# Mutating a nanobody against an Aspergillus crystallin-domain protein

The target was a beta/gamma crystallin 'Greek key' domain-containing protein from Aspergillus, or possibly one domain of it. The binder was a 122-residue nanobody.

Target sequence: MRSSSFLILATALLPSAFARILSEVGTLYSGPNANGYKQWAKIDGRCRRLNPRLAENVGSLYIGEGASCDLFEDTRCEKYVYEVKPTGEDNLFDSGVGYISNSVRCDYFKDVYRVQDF

Starting nanobody: QVQLVESGGGLVQAGGSLRLSCAASGLTFPIHYAGWFRQAPGKEREFVAAISWDGRTKYADSVKGRFTISRDNSKNTQYLQMNSLKPEDTAVYYCAAFVPTTYKPPDVWQYWGQGTQVTVSS

The two are predicted to dock like this:
Amino acid sequence: MRSSSFLILATALLPSAFARILSEVGTLYSGPNANGYKQWAKIDGRCRRLNPRLAENVGSLYIGEGASCDLFEDTRCEKYVYEVKPTGEDNLFDSGVGYISNSVRCDYFKDVYRVQDF
Amino acid sequence: QVQLVESGGGLVQAGGSLRLSCAASGLTFPIHYAGWFRQAPGKEREFVAAISWDGRTKYADSVKGRFTISRDNSKNTQYLQMNSLKPEDTAVYYCAAFVPTTYKPPDVWQYWGQGTQVTVSS
């Protein structure tokens, strides 16, 4: 009789970080409260010029947990205006940010973990 | 050190006009955007108007057609002409300046005045 030892897969608890499903885009609107014309901005750390309907006319912006979007006065993401943090801003006109922004760059925080990565 | 000082506030009847001024001192570089904000009692500060270094203007919807922003770069002074004033325009008015940077600043508008009261009676 041959006895076979099976390796029991040990379940290891991950460190204190929680894996989550993260959005892949930030969403910009020309009006407050998700109204008006929409533009997506991929969360990839690359500069995106705002579409003509959103240039100097960003009413709201939404971004999921684990990421943020920077707004810039120029079209090449060189002159900072504002960082939009999770979960977004319902009205960027009240602060003047939406009237002076011409490009956007969204990226994950450097220590974020995605469900797909496990 | 940069200072912004508002003047021209006061009490005015509804339908009247006021002209606010904001003088800047201590600057060694031009202001990219000059702006006006207001704060009514119990409300958050809100944007009113801005003018870029090249004269482009933006206005909050609530003031379009009634308010006019202008600037005189030779005097480092910006102005807000307020016409057809309503009781809803009652607030402390602040001038502000935006100077772009290549790194994240802690605040969007880097320089602020102390505010001037505008009161519009019915």

Numbering runs sequentially along each chain and follows no antibody scheme. The target's site combined acidic residues (Glu56, Asp70, Glu73, Glu78, Glu83, Asp94) with hydrophobic and aromatic ones, including Tyr80 in a loop, Val81 on a strand, and the helical Val97, Tyr99 and Ile100. The nanobody met it with all three CDRs and part of the framework.

Every structure and binding outcome here was predicted from a modeled interface, and none was measured. Each step mutated the parent, meaning the best nanobody up to that point.

## Step 1: Arg56Lys + Val108Ala

In the binder's CDR2, Arg56 formed a salt bridge with target Glu56. In CDR3, Val108 rested against target Val81, Tyr82 and Val97. For the double variant, the interface was predicted to bind better, and it became the parent.

Lys56 kept the salt bridge, while Ala108 reached only Val81. Binder Lys58 gained its own bridge to Glu56, and binder Pro105 settled against target Tyr80. Smaller side chains may have let their neighbors fit more closely, but neither mutation could be credited alone.

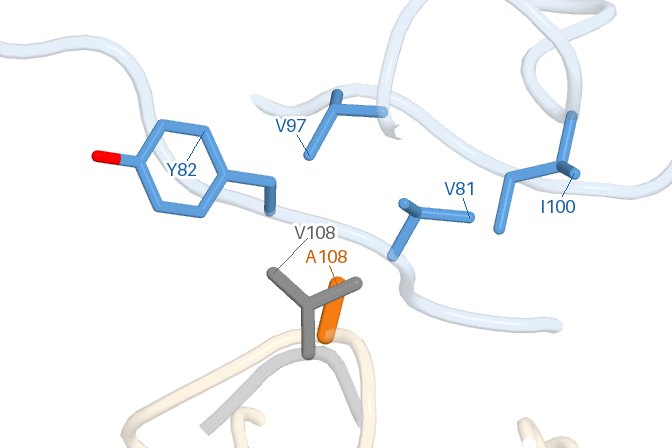
Val108Ala is shown with the old side chain in gray, the new one in orange, and target Val81, Tyr82, Val97 and Ile100 in blue. Here and below, any dashes link polar atoms that lie close in one sampled model; the text goes by what most predictions agree on, which may be fewer bonds.

## Step 2: Tyr33Leu

Tyr33, in CDR1, hydrogen-bonded to target Glu56 and lay against Glu73 and Ile100. The thing to know about Tyr33Leu was that it greatly weakened the predicted interaction.

The variant could not be placed reliably on the target. Leucine is hydrophobic but probably lacked the reach and flat surface of the tyrosine ring.

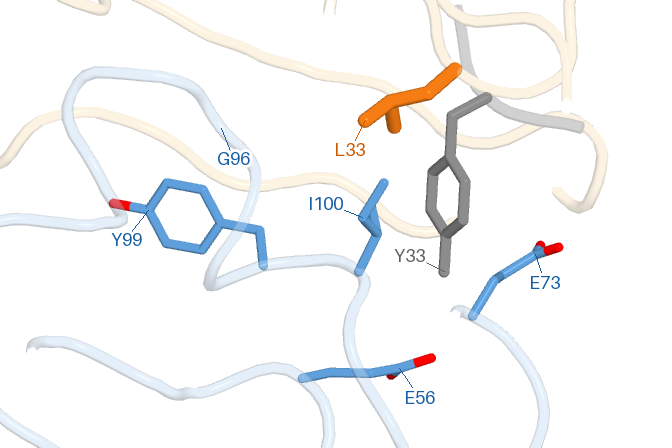
Tyr33Leu is shown with target Glu56, Glu73, Gly96, Tyr99 and Ile100.

## Step 3: Trp109His

Trp109, in CDR3, hydrogen-bonded to the backbone of target Ser95 and leaned on Ile100. In terms of predicted binding, Trp109His was a large step backward from the parent.

No dependable binding orientation emerged. Histidine can also donate a hydrogen bond, but its smaller ring may have neither reached that backbone nor filled the indole's space.

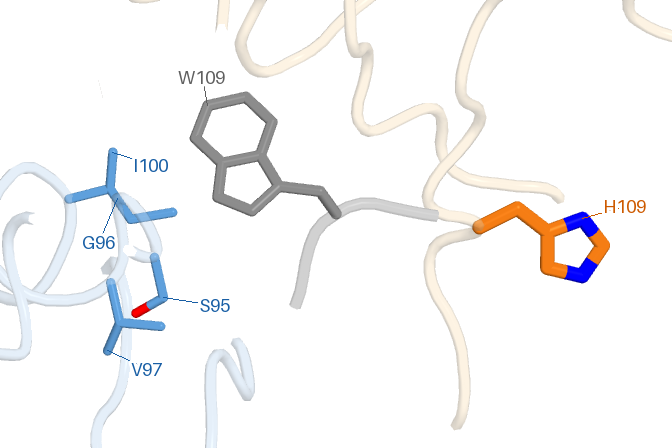
Trp109His is overlaid on the parent's pose, with target Ser95, Gly96, Val97 and Ile100.

## Step 4: Asp107Leu + Ala108Val

In CDR3, Asp107 only grazed target Val81, while Ala108 sat against it. According to the structural model, the pair decreased binding.

Leu107 found no lasting contact. Val108 regained target Tyr82 and Val97, but binder Trp109 came away from target Ile100. Wider contact at position 108 thus brought no net benefit, though either mutation could have caused the decline.

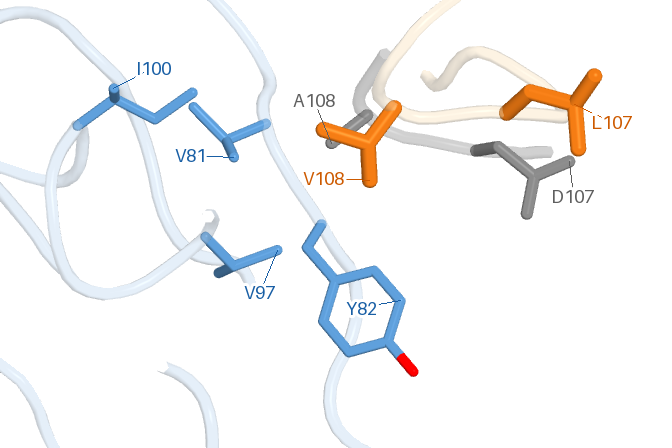
Asp107Leu + Ala108Val is shown with target Val81, Tyr82, Val97 and Ile100.

## Step 5: Tyr33Asp

The parent's Tyr33 still touched target Glu56, Glu73 and Ile100. Against the target, the Tyr33Asp form was predicted to perform far worse than the parent.

The complex was too uncertain for contacts to be read. Aspartate removed the ring and would have brought a negative charge near the target's glutamates, both plausible costs.

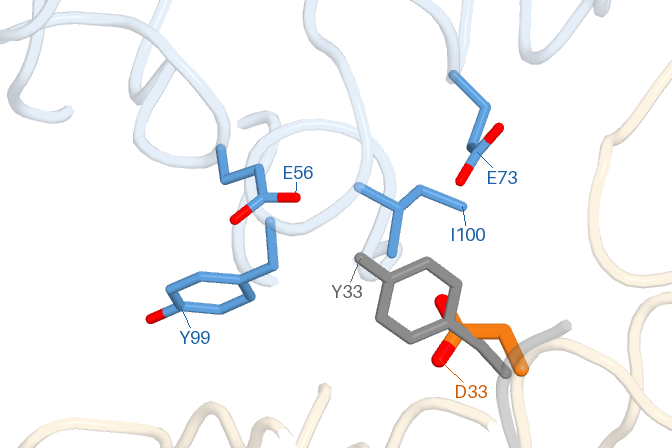
Tyr33Asp is overlaid on the parent's pose, with target Glu56, Glu73, Tyr99 and Ile100.

## Step 6: Phe98Arg

Arginine replaced CDR3's Phe98, which had lain against target Glu73, Val81 and Ile100. The computed outcome for binding was a large improvement, and the variant became the parent.

Arg98 formed a salt bridge with Glu73, hydrogen-bonded to the backbone of target Tyr80 and stayed against Val81. Binder Tyr33 lost its hydrogen bond to target Glu56, and binder Trp109 lost contact with target Ile100. Giving the Glu73 carboxylate a charged partner in place of a nonpolar ring apparently outweighed those losses.

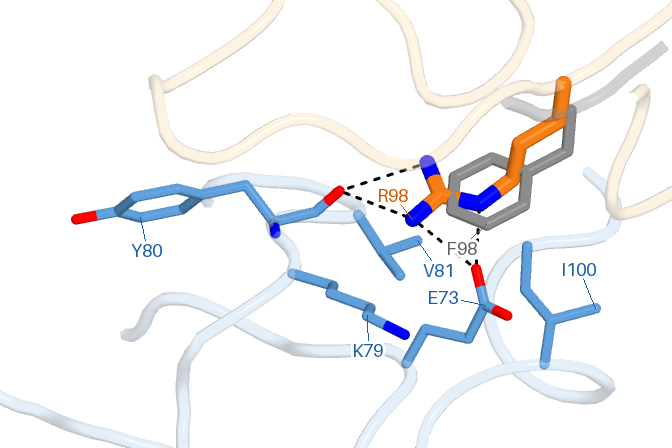
Phe98Arg is shown with target Glu73, Lys79, Tyr80, Val81 and Ile100.

## Step 7: Tyr33Arg

In the new parent, Tyr33 rested on target Glu73 and Ile100. For the Tyr33Arg variant, the interface was predicted to bind far worse.

Arg33 formed a salt bridge with Glu73 and still touched Ile100, but the nanobody shifted. Binder His32 lost its hydrogen bond to Glu73, binder Ser52 gained one, and binder Asp54 came near that same carboxylate. With Arg98 already serving Glu73, another arginine may have offered too little to replace the ring.

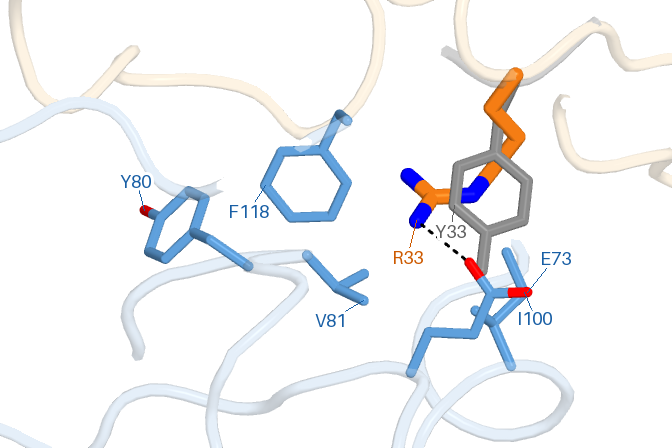
Tyr33Arg is shown with the parent overlaid on the new pose, beside target Glu73, Tyr80, Val81 and Ile100.

## Step 8: Thr102Lys

Thr102, in CDR3, brushed target Glu78 and Tyr80. Thr102Lys sharply weakened the modeled interaction.

No trustworthy pose resulted, although lysine might seem to suit a nearby glutamate. The threonine's faint contacts did not explain so large a loss.

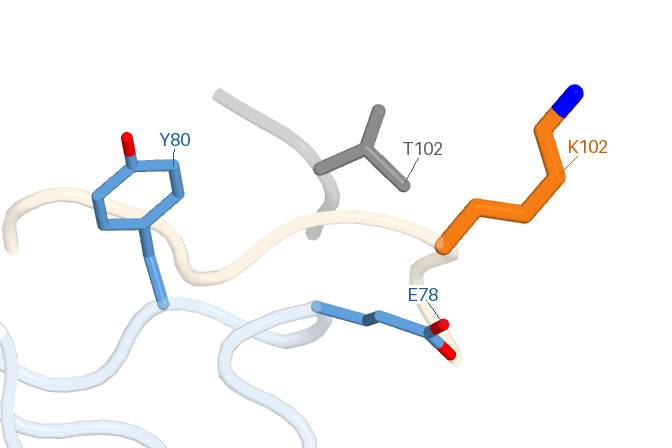
Thr102Lys is overlaid on the parent's pose, with target Glu78 and Tyr80.

## Step 9: Tyr33Leu

This mutation recurred in the Arg98 parent, where Tyr33 touched target Glu73 and Ile100. In terms of predicted binding, it was a large step backward.

Again the nanobody had no reliable placement. This parent already lacked the hydrogen bond from Tyr33 to target Glu56, which suggested that the ring's shape and packing mattered in their own right.

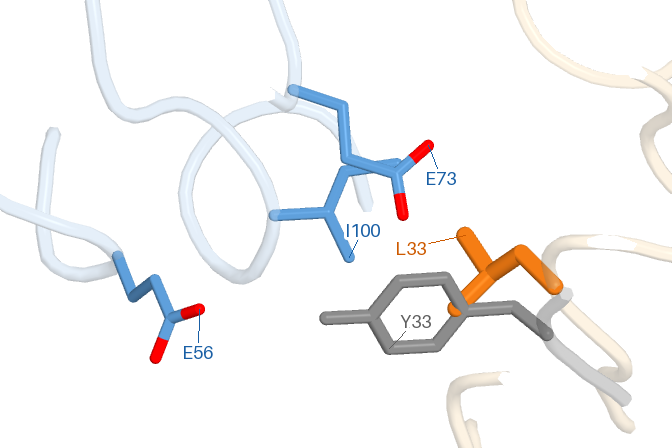
Tyr33Leu is shown with target Glu56, Glu73 and Ile100.

## Step 10: Thr101Pro

Thr101, in CDR3, shared a backbone-to-backbone hydrogen bond with target Tyr80. According to the structural model, Thr101Pro greatly decreased binding.

The binding geometry became uncertain. Proline has no amide hydrogen and restricts the backbone, so it probably disrupted this pairing or the loop shape behind it.

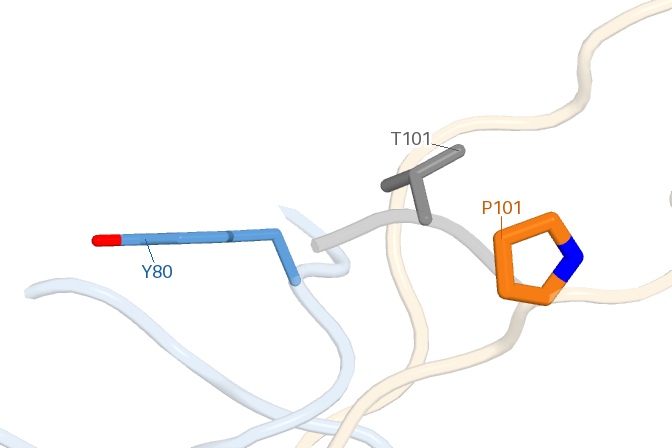
Thr101Pro is overlaid on the parent's pose, with target Tyr80.

## Step 11: Tyr59Asn + Arg98Ser

CDR2's Tyr59 lightly touched target Tyr99, while binder Arg98 engaged target Glu73, Tyr80 and Val81. Against the target, this form was predicted to perform far worse than the parent.

No credible complex emerged. Serine has neither arginine's charge nor its reach, making it the likelier cause, but the two mutations were not tested separately.

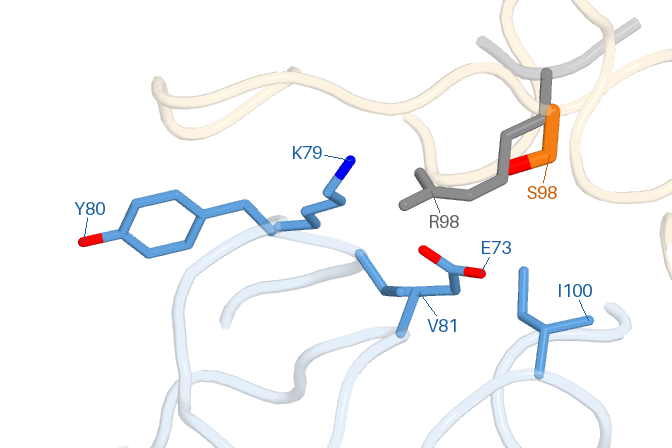
Arg98Ser is shown with target Glu73, Lys79, Tyr80, Val81 and Ile100.

## Step 12: Ala108Leu

Leucine replaced the binder's Ala108, which sat against target Val81. The computed outcome for binding was a steep decline.

Leu108 reached target Val97 as well as Val81, but the pose moved. Binder Arg98 lost both its Glu73 salt bridge and its contact with Val81. Binder Tyr33 gained a hydrogen bond to Glu73, while binder Asp54 approached that like charge. The extra bulk seemed to lever the nanobody away from a more valuable interaction.

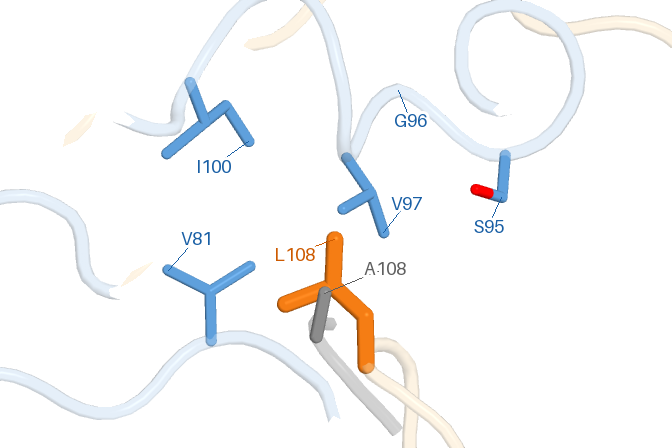
Ala108Leu is shown with target Val81, Ser95, Gly96, Val97 and Ile100.

## Step 13: Asp107Ser

The binder's Asp107 made only glancing contact with target Val81. For the Asp107Ser variant, the interface was predicted to bind better, and it became the parent.

Ser107 touched Val81 just as lightly, so contacts did not explain the gain. Removing a negative charge near an acidic site may have helped. Leucine had also removed it in step 4, but was bulkier and came with Ala108Val.

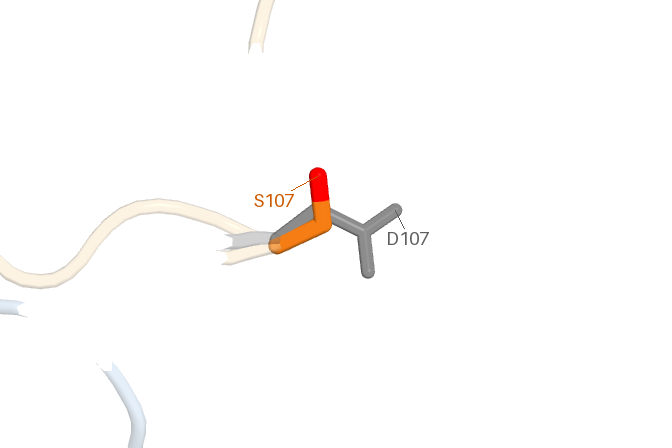
Asp107Ser is shown with no target residue close enough to draw.

## Step 14: Tyr33Arg + Thr102Lys

Binder Tyr33 lay against target Glu73 and Ile100, and binder Thr102 skimmed target Glu78 and Tyr80. Together, the mutations greatly weakened the predicted interaction.

In a shifted pose, Arg33 bridged to Glu73 and hydrogen-bonded to the Tyr80 backbone, while Lys102 found no stable partner. Binder Ala50, Ser52 and Trp53 gained contacts, but binder His32 lost its hold on Glu73. The new arrangement was apparently a poor substitute for the old.

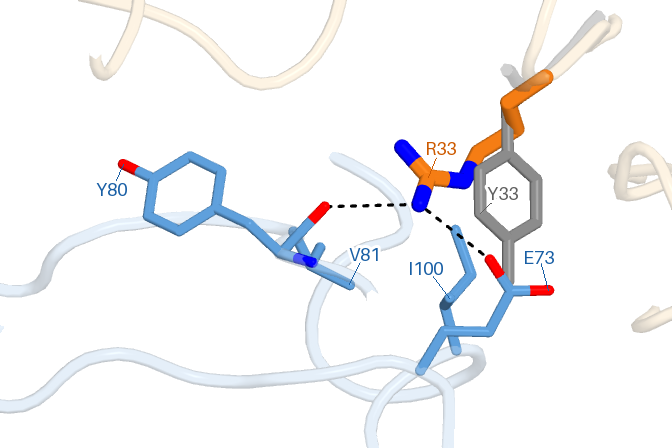
Tyr33Arg is shown with the parent overlaid on the new pose, near target Glu73, Tyr80, Val81 and Ile100.

## Step 15: Tyr33Arg

Tyr33, still against target Glu73 and Ile100, was next mutated alone in the Ser107 parent. In terms of predicted binding, Tyr33Arg was a major setback.

Arg33 bridged to Glu73 and touched Ile100, this time without a notable shift. These contacts did not explain the loss, though it fitted a preference for the tyrosine ring.

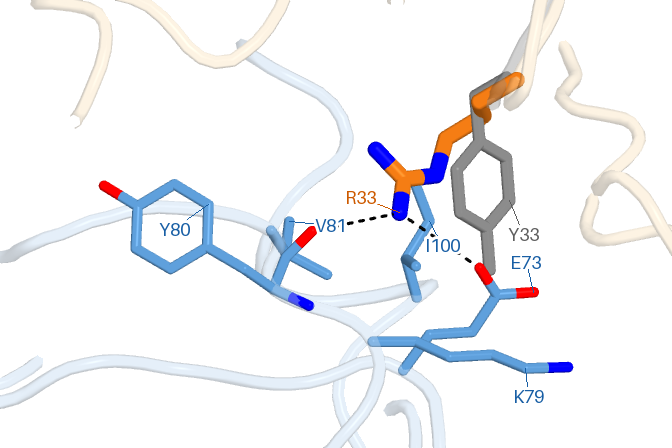
Tyr33Arg is shown with the parent overlaid on the variant's pose, beside target Glu73, Lys79, Tyr80, Val81 and Ile100.

## Step 16: Arg98Asp

Binder Arg98 held target Glu73 by a salt bridge and also contacted Val81 and the Tyr80 backbone. According to the structural model, Arg98Asp greatly decreased binding.

Asp98 touched target Ile100 but put a negative charge beside Glu73. The pose shifted, parting binder Tyr33 from Glu73 and binder Ala108 from Val81. Turning attraction into repulsion was the likely cause.

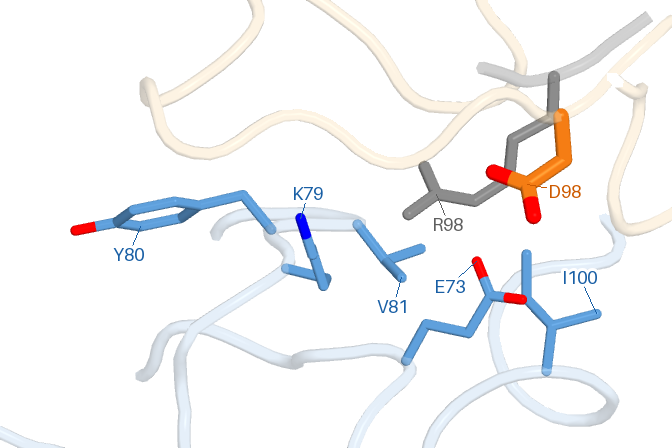
Arg98Asp is shown with target Glu73, Lys79, Tyr80, Val81 and Ile100.

## Final design: Arg56Lys + Phe98Arg + Asp107Ser + Val108Ala

The best design came from step 13. Its interface was modeled with confidence, and it was predicted to bind far better than the starting nanobody.

Final sequence: QVQLVESGGGLVQAGGSLRLSCAASGLTFPIHYAGWFRQAPGKEREFVAAISWDGKTKYADSVKGRFTISRDNSKNTQYLQMNSLKPEDTAVYYCAARVPTTYKPPSAWQYWGQGTQVTVSS

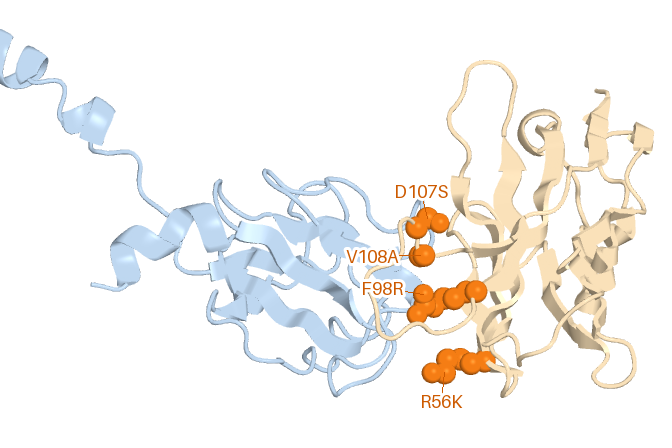
The whole final complex is shown with the target in pale blue, the binder in pale orange and the mutated side chains as orange spheres.

## What this target wants from a binder

The predictions favored arginine at binder position 98, where it could pair with target Glu73 and reach the Tyr80 backbone. They also favored keeping the binder's Tyr33 and Trp109 rings, its Thr101 backbone pairing and its Thr102. Small residues suited the stretch near target Val81, with serine at 107 and alanine at 108.

Other binder residues supported the modeled interface without being tested individually. Lys56 and Lys58 paired with target Glu56, and Lys104 with target Asp70 and Glu83. His32 hydrogen-bonded to target Glu73, and framework Phe47 lay along target Asp94, Gly96 and Tyr99.

The predictions disfavored acidic residues at 33 or 98, leucine at 33, proline at 101, bulk at 108 and histidine at 109. Even on this acidic site they disfavored arginine at 33 and lysine at 102, so added positive charge appeared to help only where it fitted the existing pose and packing.